# Nanobody mutations against a Rhodococcus MazG-like protein

The surface this nanobody covers consists of two helical stretches and the short loop joining them, where hydrophobic side chains lie among polar and charged ones. It belongs to a MazG-like nucleotide pyrophosphohydrolase family protein from Rhodococcus, and the sequence shown may be just one domain. All structures here are computed rather than measured, so every effect on binding is a prediction.

Target sequence: MTQELTGIELEVPSNAELYQVVLDMAQAAKAGNTSGWLAARYSGLPLEDLAYTCTEMLGILIENNAIREGVHPADMWRRLRTDGVDEFG

Starting nanobody: QVQLQESGGGLVQAGGSLRLSCAASAALSRIYIIGWYRQAPGKERAAAAAAFRDGTTVAADSVKGRFTISRDNAKNTVYLQMNSLKPEDTAVYYCAAELSGGSSYTYWGQGTQVTVSS

The two are predicted to dock like this:
């Protein structure tokens, strides 16, 4: 994140703000902490922006992890579509 | 359609270095992901390193710190700098690209042989 917001009114949340709130939501969700999730969800950022950011970060993690494990990204998406219900279930 | 041409493979002693090149027939800015995959004898093809359109790069854990992927947008070419080569790096190295995210279609090059002697 190297973009400066000089001269821009803060009427639109920055990417850094969105990433921080999504991380709080994800950590709370993984721990089963419903109240923590709700606090982050209602922190004042638009839900549509949070949802897009969450799915964007998920895609980044999936594809980066695929490469780190030596797997082609398309194969990882295919595996998750095939086996993901069992892995998250 | 994207055509990919690898070059730079060859025979090198362990501890040596090679640089592979992959020339793409499309502008790199139009390619969502382009990277290097390798297939050693008797093994499945495995990812080595990839560059995404947004500028991020990722290397497989098995080669992290030794292999570096880079690009030259003016030449529509992606490079794999391979340092500290080991005999287990011996494989055919393929360049592969996807034009758009979410697509299952991958364009593959013909491959270039890298052989690391002990």
């Amino acid at each position: 994140m190297t973009q400066e917001l000089t001269g821009i009114e803060l009427e639109v949340p920055s990417n850094a703000e969105l990433y921080q709130v999504v991380l709080d939501m994800a950590q709370a969700a993984k721990a089963g902490n419903t109240s923590g999730w709700l606090a982050a969800r209602y922190s004042g950022l638009p839900l549509e922006d949070l949802a897009y950011t969450c799915t964007e970060m998920l895609g980044i993690l999936i594809e980066n992890n695929a490469i780190r494990e030596g797997v082609h990204p398309a194969d990882m998406w295919r595996r998750l579509r095939t086996d993901g219900v069992d892995e998250f279930g | 359609q994207v055509q990919l041409q690898e070059s730079g493979g060859g025979l090198v002693q362990a501890g040596g270095s090679l640089r592979l090149s992959c020339a793409a027939s499309a502008a790199l800015s139009r390619i969502y992901i382009i990277g290097w995959y390798r297939q050693a004898p008797g093994k499945e093809r495995a990812a080595a390193a990839a560059a995404f359109r947004d500028g991020t790069t990722v290397a497989a854990d098995s080669v992290k710190g030794r292999f570096t992927i880079s690009r030259d947008n003016a030449k529509n070419t992606v490079y794999l700098q391979m340092n500290s080569l080991k005999p287990e790096d011996t494989a055919v190295y393929y360049c592969a690209a996807e034009l758009s995210g979410g697509s299952s279609y991958t364009y593959w090059g013909q491959g270039t042989q890298v052989t690391v002697s002990s």

Numbering runs sequentially along each chain and follows no antibody scheme. Of the nanobody's three binding loops, CDR1 initially places Tyr32 against target Glu63 and Ile33 against target Pro73. In CDR2, Ala50, Phe52 and Val58 lie along the target helix bearing Glu63, Asn64 and Ile67. Framework residues Tyr37 and Trp108 meet target His72, while Ala47 and Asp61 form backbone hydrogen bonds with target Gly70 and Arg68, respectively.

All mutations are in the nanobody. Each mutant is compared with the parent sequence, meaning the best design so far.

## Mutant 1: Y32A and F52A

What happens when aromatic residues in CDR1 and CDR2 both become alanine?

The pair is predicted to be very harmful. In the parent, Tyr32 hydrogen-bonds to target Glu63, and both rings pack against that glutamate. The mutant has no reliable bound pose, probably because methyl groups can replace neither the rings' surface nor the hydrogen bond.

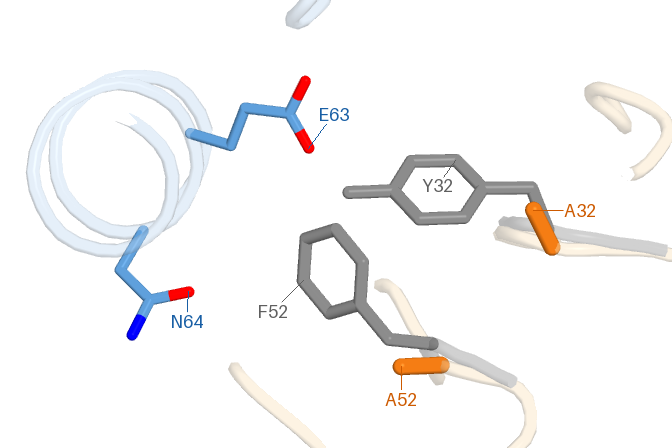
Y32A and F52A laid onto the parent's pose near target Glu63 and Asn64, with old side chains gray, new ones orange and target residues blue. Only one of the repeated predictions is pictured each time, with dashes for its possible hydrogen bonds; the text counts only contacts that most of the models share.

## Mutant 2: A50R and V58I

How does CDR2 respond to two larger side chains?

The change is predicted to be severely harmful. Ala50 normally rests on target Ile67, and Val58 on Asn64 and Ile67, but the mutant cannot be placed with confidence. A long, charged arginine seems poorly suited to that hydrophobic contact, although this pair alone cannot assign blame.

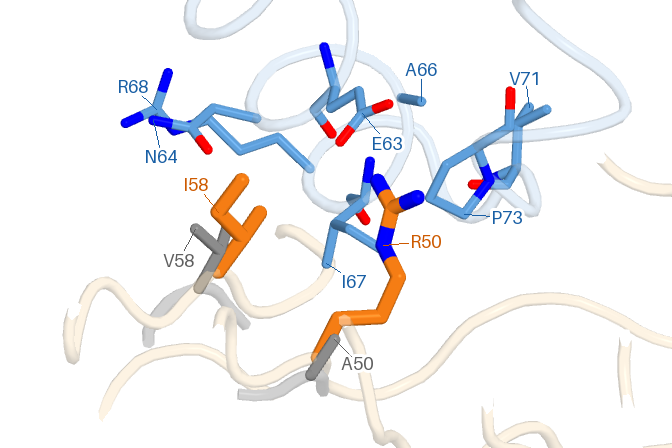
A50R and V58I superposed on the parent's pose, with target residues including Asn64, Ile67 and Arg68.

## Mutant 3: V58I and A59P

What if V58I is paired with a neighboring proline in CDR2?

This combination is predicted to be helpful, and it becomes the parent sequence. Ile58 keeps valine's contacts with target Asn64 and Ile67 and, one carbon larger, also reaches Arg68. Pro59 only grazes Ile67 and Arg68, as alanine did, but may stiffen the backbone. Either mutation could supply the gain, and isoleucine's acceptance here points toward A50R as the problem in mutant 2.

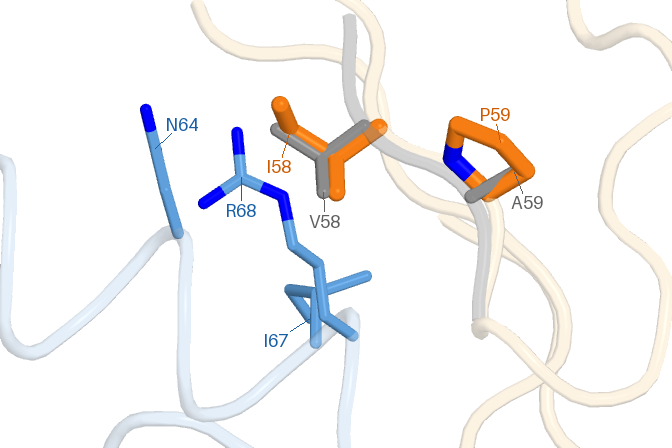
V58I and A59P beside target Asn64, Ile67 and Arg68.

## Mutant 4: I33L and E98N

What follows from swapping isomers in CDR1 and removing a charge from CDR3?

Together the mutations are predicted to be helpful, and both are carried forward. Leu33 sits on target Pro73 as isoleucine did. Glu98 merely brushed target His72 and Ala74, whereas Asn98 hydrogen-bonds to His72, perhaps because its shorter amide is better positioned. Elsewhere, nanobody Phe52 gains contact with Ile67 and Trp108 loses contact with His72. The two mutations' contributions cannot be separated.

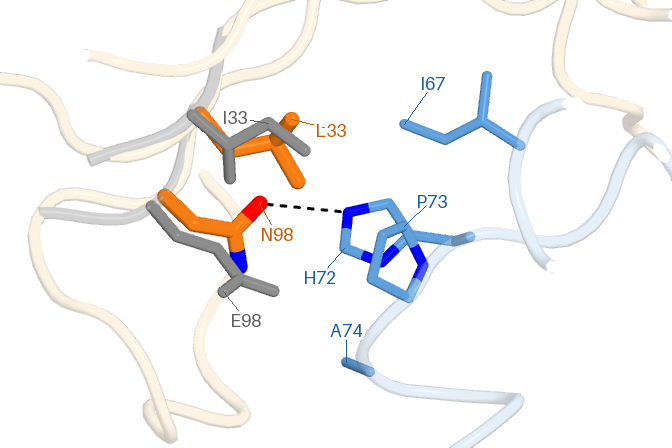
I33L and E98N with target Ile67, His72, Pro73 and Ala74.

## Mutant 5: I34V and I58V

What is the effect of trimming one isoleucine in CDR1 and another in CDR2?

Small as it is, the change is predicted to be very harmful. Ile58 packed against target Asn64, Ile67 and Arg68, while Ile34 had no consistent target contact. No dependable pose remains. Valine may give up the reach to Arg68, but the starting design docked with Val58, so altered packing within the nanobody at position 34 may also matter.

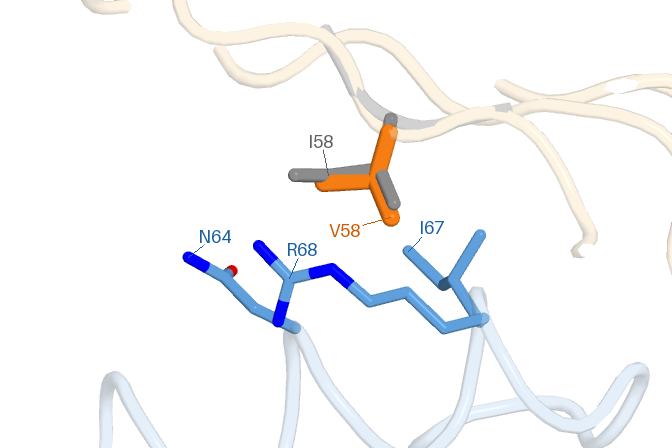
I58V overlaid on the parent's pose beside target Asn64, Ile67 and Arg68.

## Mutant 6: L33F and T56V

How do a ring in CDR1 and a more hydrophobic residue in CDR2 fare?

They are predicted to be strongly harmful. Leu33 lay against target Pro73 and Thr56 just skimmed Asn64, but the mutant's placement is uncertain. Phenylalanine may be too bulky for a spot that accepts leucine and isoleucine, while valine removes a hydroxyl near a polar target residue.

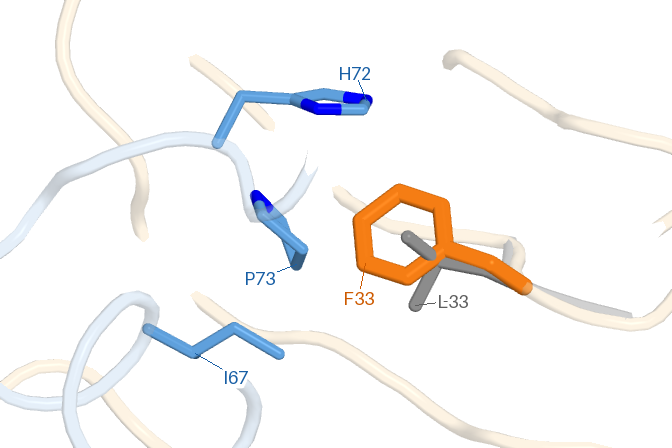
L33F laid onto the parent's pose near target Ile67, His72 and Pro73.

## Mutant 7: A50P and I58L

What do a proline and a shifted side-chain branch do to CDR2?

The result is predicted to be highly harmful. Both original residues pressed on target Ile67, with Ile58 also covering Asn64 and Arg68, and the mutant finds no convincing pose. Proline may distort the strand at position 50, and leucine may fit the helix less well than isoleucine.

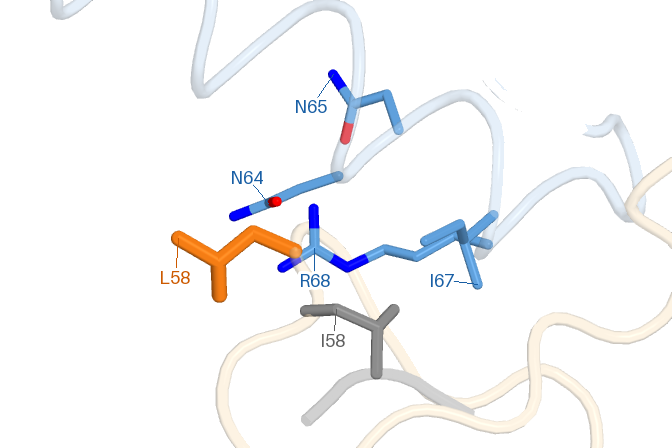
I58L on the parent's pose, facing target Asn64, Asn65, Ile67 and Arg68.

## Mutant 8: Y32R and I58L

What if I58L comes with an arginine in CDR1?

This pairing is predicted to be very harmful. It alters both Tyr32's hydrogen bond to target Glu63 and Ile58's packing along the same helix, leaving no trustworthy pose. Arginine could in principle pair with glutamate, but it may not reproduce the ring's fit. Leucine at 58 remains a suspect too.

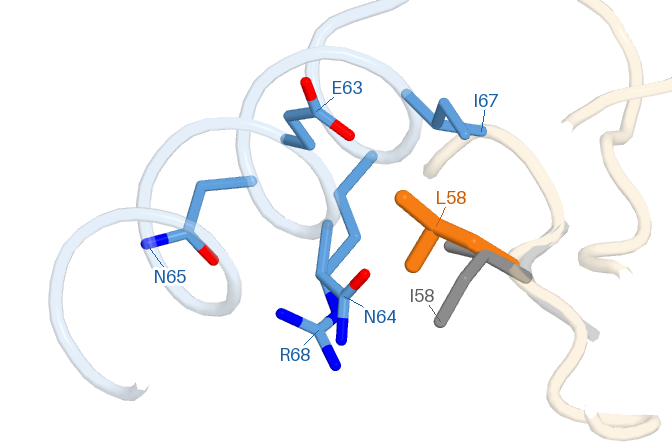
I58L superposed on the parent's pose, with target residues including Glu63, Asn64, Ile67 and Arg68.

## Mutant 9: S103I and S104I

What comes of replacing two CDR3 serines with isoleucines?

The replacement is predicted to be severely harmful. Neither serine touched the target consistently, so lost contacts do not explain why the mutant lacks a credible pose. Two bulky, branched residues might change the loop's shape.

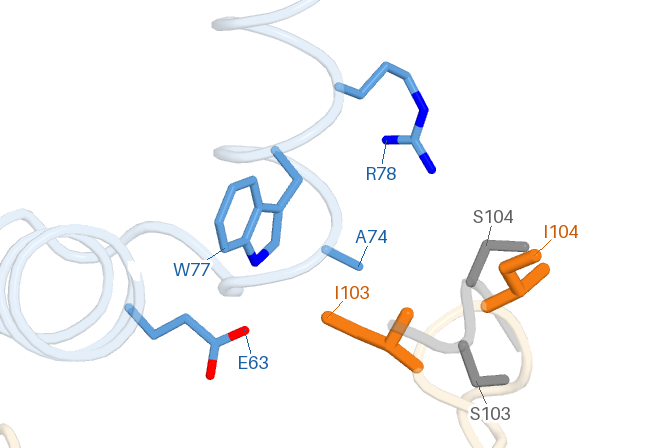
S103I and S104I overlaid on the parent's pose near target Glu63, Ala74, Trp77 and Arg78.

## Mutant 10: G102P and S103D

How does CDR3 take to a proline followed by an aspartate?

The two are predicted to be helpful, and both join the parent sequence. Neither old residue had a lasting target contact. Pro102 now packs against target Glu63, Pro73 and Trp77, while Asp103 lightly touches Ala74 and Arg81. Nanobody Phe52 also gains contact with Pro73. Proline plausibly adds nonpolar surface and steadies the loop, and aspartate may complement the arginine's charge, but neither is tested alone.

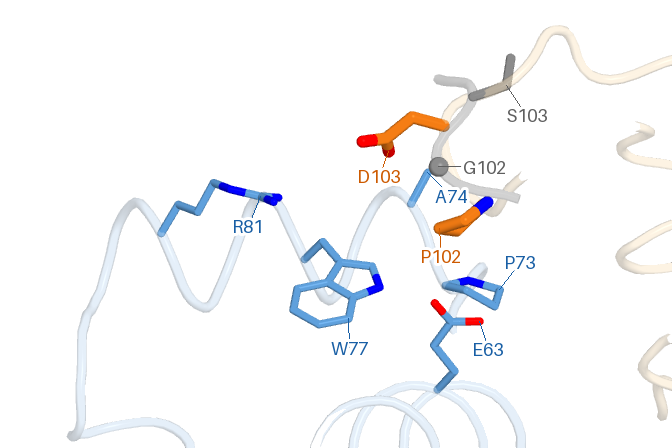
G102P and S103D beside target Glu63, Pro73, Ala74, Trp77 and Arg81.

## Mutant 11: Y32I and D103G

What happens with an aliphatic residue in CDR1 and a glycine in CDR3?

This mutant's changes are predicted to be strongly harmful. Isoleucine cannot supply Tyr32's hydrogen bond to target Glu63, and glycine removes the side chain that grazed Ala74 and Arg81. The pose becomes unreliable, perhaps through the lost bond, a looser loop or both.

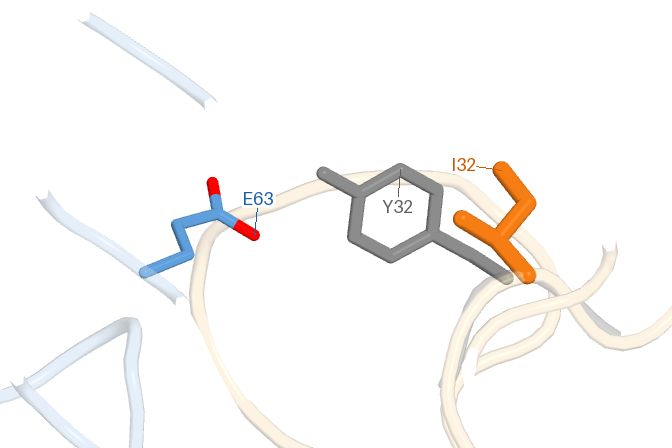
Y32I laid onto the parent's pose next to target Glu63.

## Mutant 12: A50V and T56N

How do two modest substitutions in CDR2 play out?

They are predicted to be highly harmful. Ala50 packed on target Ile67 and Thr56 made only glancing contact with Asn64, yet the mutant has no well-defined pose. Valine is hydrophobic, but even its two extra carbons may crowd this spot. An effect of Asn56 cannot be excluded.

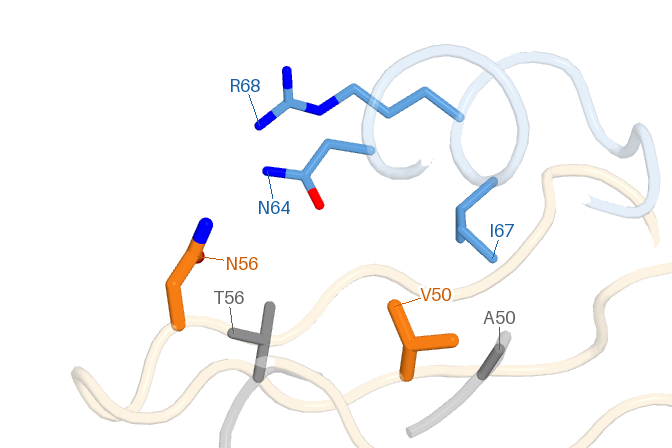
A50V and T56N near target Asn64, Ile67 and Arg68.

## Mutant 13: P59M and T106Y

What results from larger side chains at positions 59 in CDR2 and 106 in CDR3?

The pair is predicted to be very harmful. Pro59 only brushed target Ile67 and Arg68, and Thr106 only brushed His72, so these contacts say little about why confident docking is lost. Methionine may relax a useful backbone constraint, or tyrosine may crowd His72.

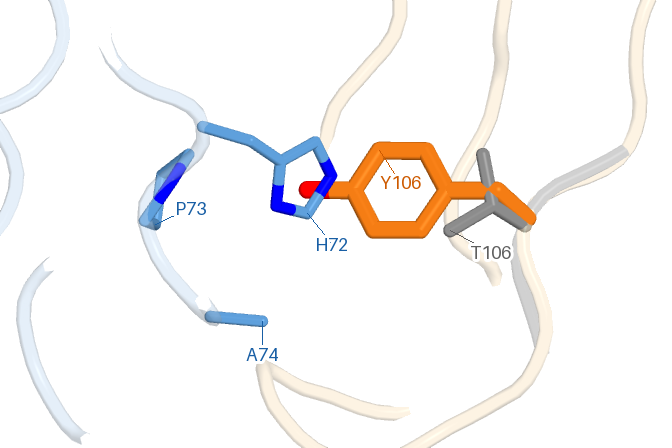
T106Y on the parent's pose near target His72, Pro73 and Ala74.

## Mutant 14: L33F and N98F

What if CDR1 and CDR3 each receive a phenylalanine?

Adding both rings is predicted to be severely harmful. Leu33 covered target Pro73 and Asn98 hydrogen-bonded to His72, whereas the mutant yields no dependable arrangement. A phenyl ring cannot replace that bond, and two large rings may overfill the space beside these neighboring target residues.

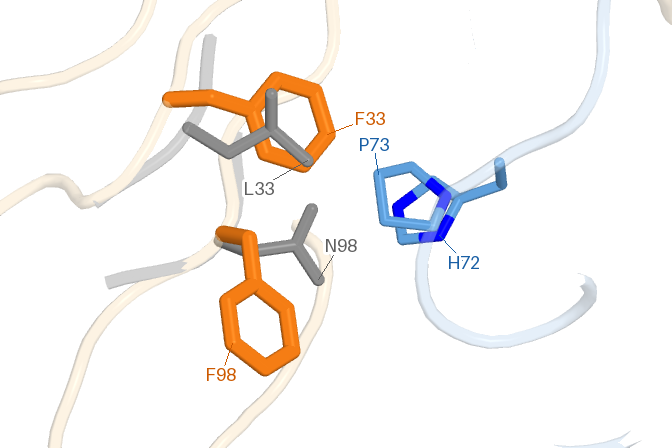
L33F and N98F superposed on the parent's pose at target His72 and Pro73.

## Mutant 15: A50G and I58P

How does CDR2 fare with a glycine and another proline?

These mutations are predicted to be strongly harmful. Ala50 and Ile58 both packed against target Ile67, and without them no pose is convincing. Glycine removes the contacting methyl group, while proline probably shortens the reach to Asn64 and Arg68 and may bend the backbone.

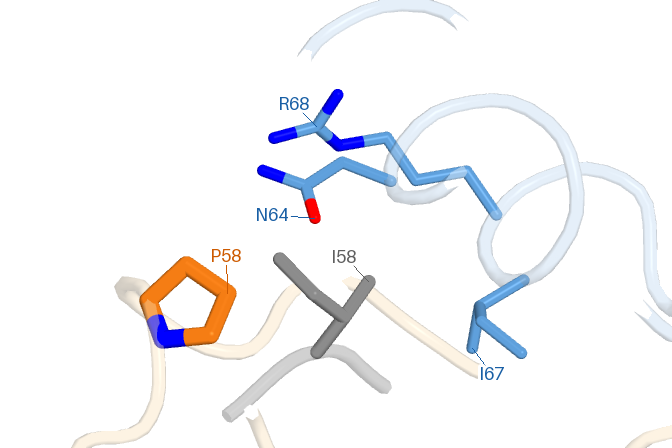
A50G's partner mutation, I58P, overlaid on the parent's pose beside target Asn64, Ile67 and Arg68.

## Mutant 16: Y32R and P102I

What is the outcome when Y32R accompanies an isoleucine in CDR3?

The combination is predicted to be highly harmful. Tyr32 and Pro102 both met target Glu63, and the proline also lay against Pro73 and Trp77. The mutant cannot be positioned reliably. Isoleucine keeps hydrophobic character without proline's rigid ring, and arginine again may be a poor substitute for tyrosine.

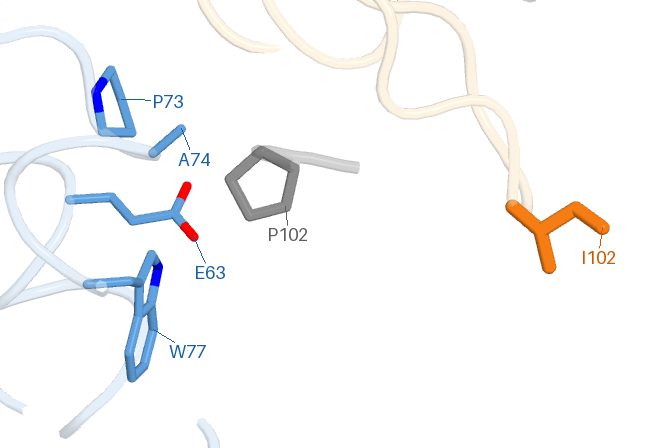
P102I laid onto the parent's pose among target Glu63, Pro73, Ala74 and Trp77.

## Mutant 17: Y32H and L33Y

What do adjacent histidine and tyrosine residues do in CDR1?

They are predicted to be very harmful. The parent's contacts from Tyr32 to target Glu63 and from Leu33 to Pro73 give way to an uncertain pose. Histidine can donate a hydrogen bond but may be too short here, while tyrosine at 33 raises the same concern about bulk as phenylalanine.

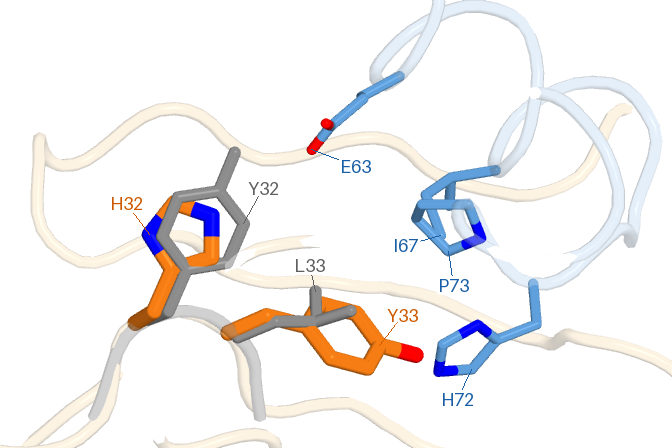
Y32H and L33Y on the parent's pose with target Glu63, Ile67, His72 and Pro73.

## Mutant 18: L33Y and N98R

What if L33Y is combined with an arginine in CDR3?

The outcome is predicted to be severely harmful. Where Leu33 packed on target Pro73 and Asn98 bonded to His72, there is now no credible pose. Arginine has hydrogen-bond donors but may overshoot the histidine. Since an aromatic residue at 33 is also present, the cause stays ambiguous.

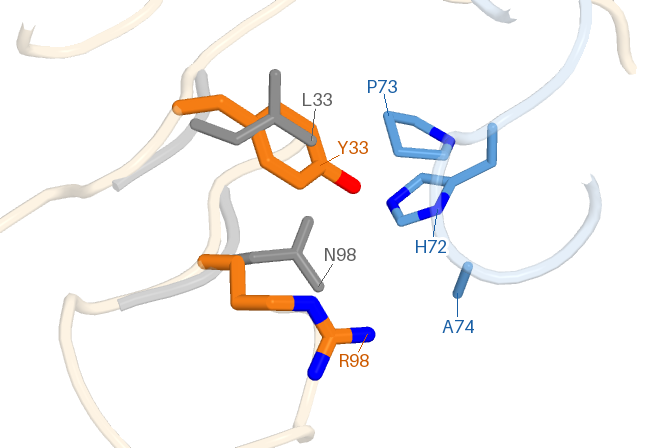
L33Y and N98R superposed on the parent's pose near target His72, Pro73 and Ala74.

## Mutant 19: Y32E and T106P

How does the nanobody respond to an acid in CDR1 and another proline in CDR3?

This change is predicted to be strongly harmful. Tyr32 hydrogen-bonded to target Glu63 and Thr106 skimmed His72, but the mutant settles into no reliable pose. Glutamate at 32 would probably repel Glu63, and proline could distort the base of CDR3.

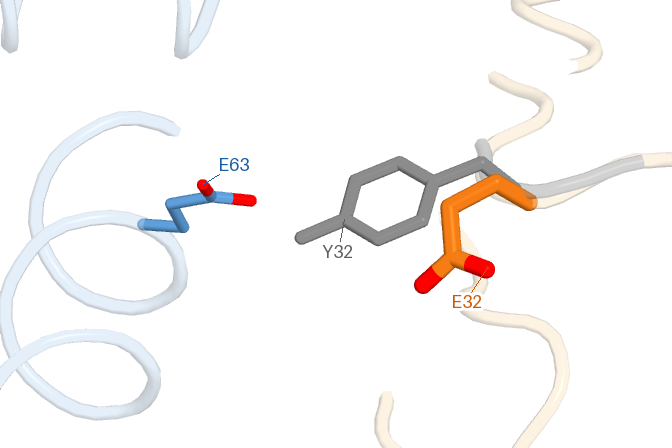
Y32E overlaid on the parent's pose next to target Glu63.

## The resulting design and the target's preferences

The best design overall is mutant 10, carrying I33L, V58I, A59P, E98N, G102P and S103D. It is predicted to be a large improvement on the starting nanobody, although its modeled interface is only moderately confident.

Final nanobody: QVQLQESGGGLVQAGGSLRLSCAASAALSRIYLIGWYRQAPGKERAAAAAAFRDGTTIPADSVKGRFTISRDNAKNTVYLQMNSLKPEDTAVYYCAANLSGPDSYTYWGQGTQVTVSS

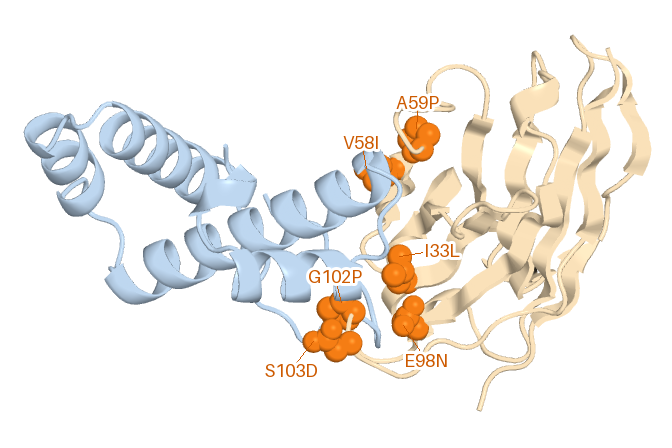
The final complex, with the target pale blue, the nanobody pale orange and the side chains that differ from the start shown as orange spheres.

Because mutations always come in pairs, preferences at single positions are inferences. Along the helix bearing target Glu63 and Ile67, the predictions favor Tyr32 as a hydrogen-bond partner for the glutamate and Phe52 as a ring spanning Glu63, Ile67 and Pro73. They also favor a small alanine at 50 and an isoleucine at 58 that reaches Asn64, Ile67 and Arg68, followed by Pro59.

Around target His72 and Pro73, they favor an aliphatic Leu33 and a short, polar Asn98. Pro102 extends the packing to target Trp77, with Asp103 near Arg81. The framework completes the modeled interface through Tyr37 on His72 and the backbone hydrogen bonds of Ala47 and Asp61, though these positions are never varied.

The predictions argue against replacing Tyr32, putting aromatic rings at 33, changing Ala50 or Ile58, and adding bulk at 98 or paired isoleucines at 103 and 104. Overall, they favor compact hydrophobic side chains fitted around target Ile67 and Pro73, flanked by hydrogen bonds to Glu63 and His72.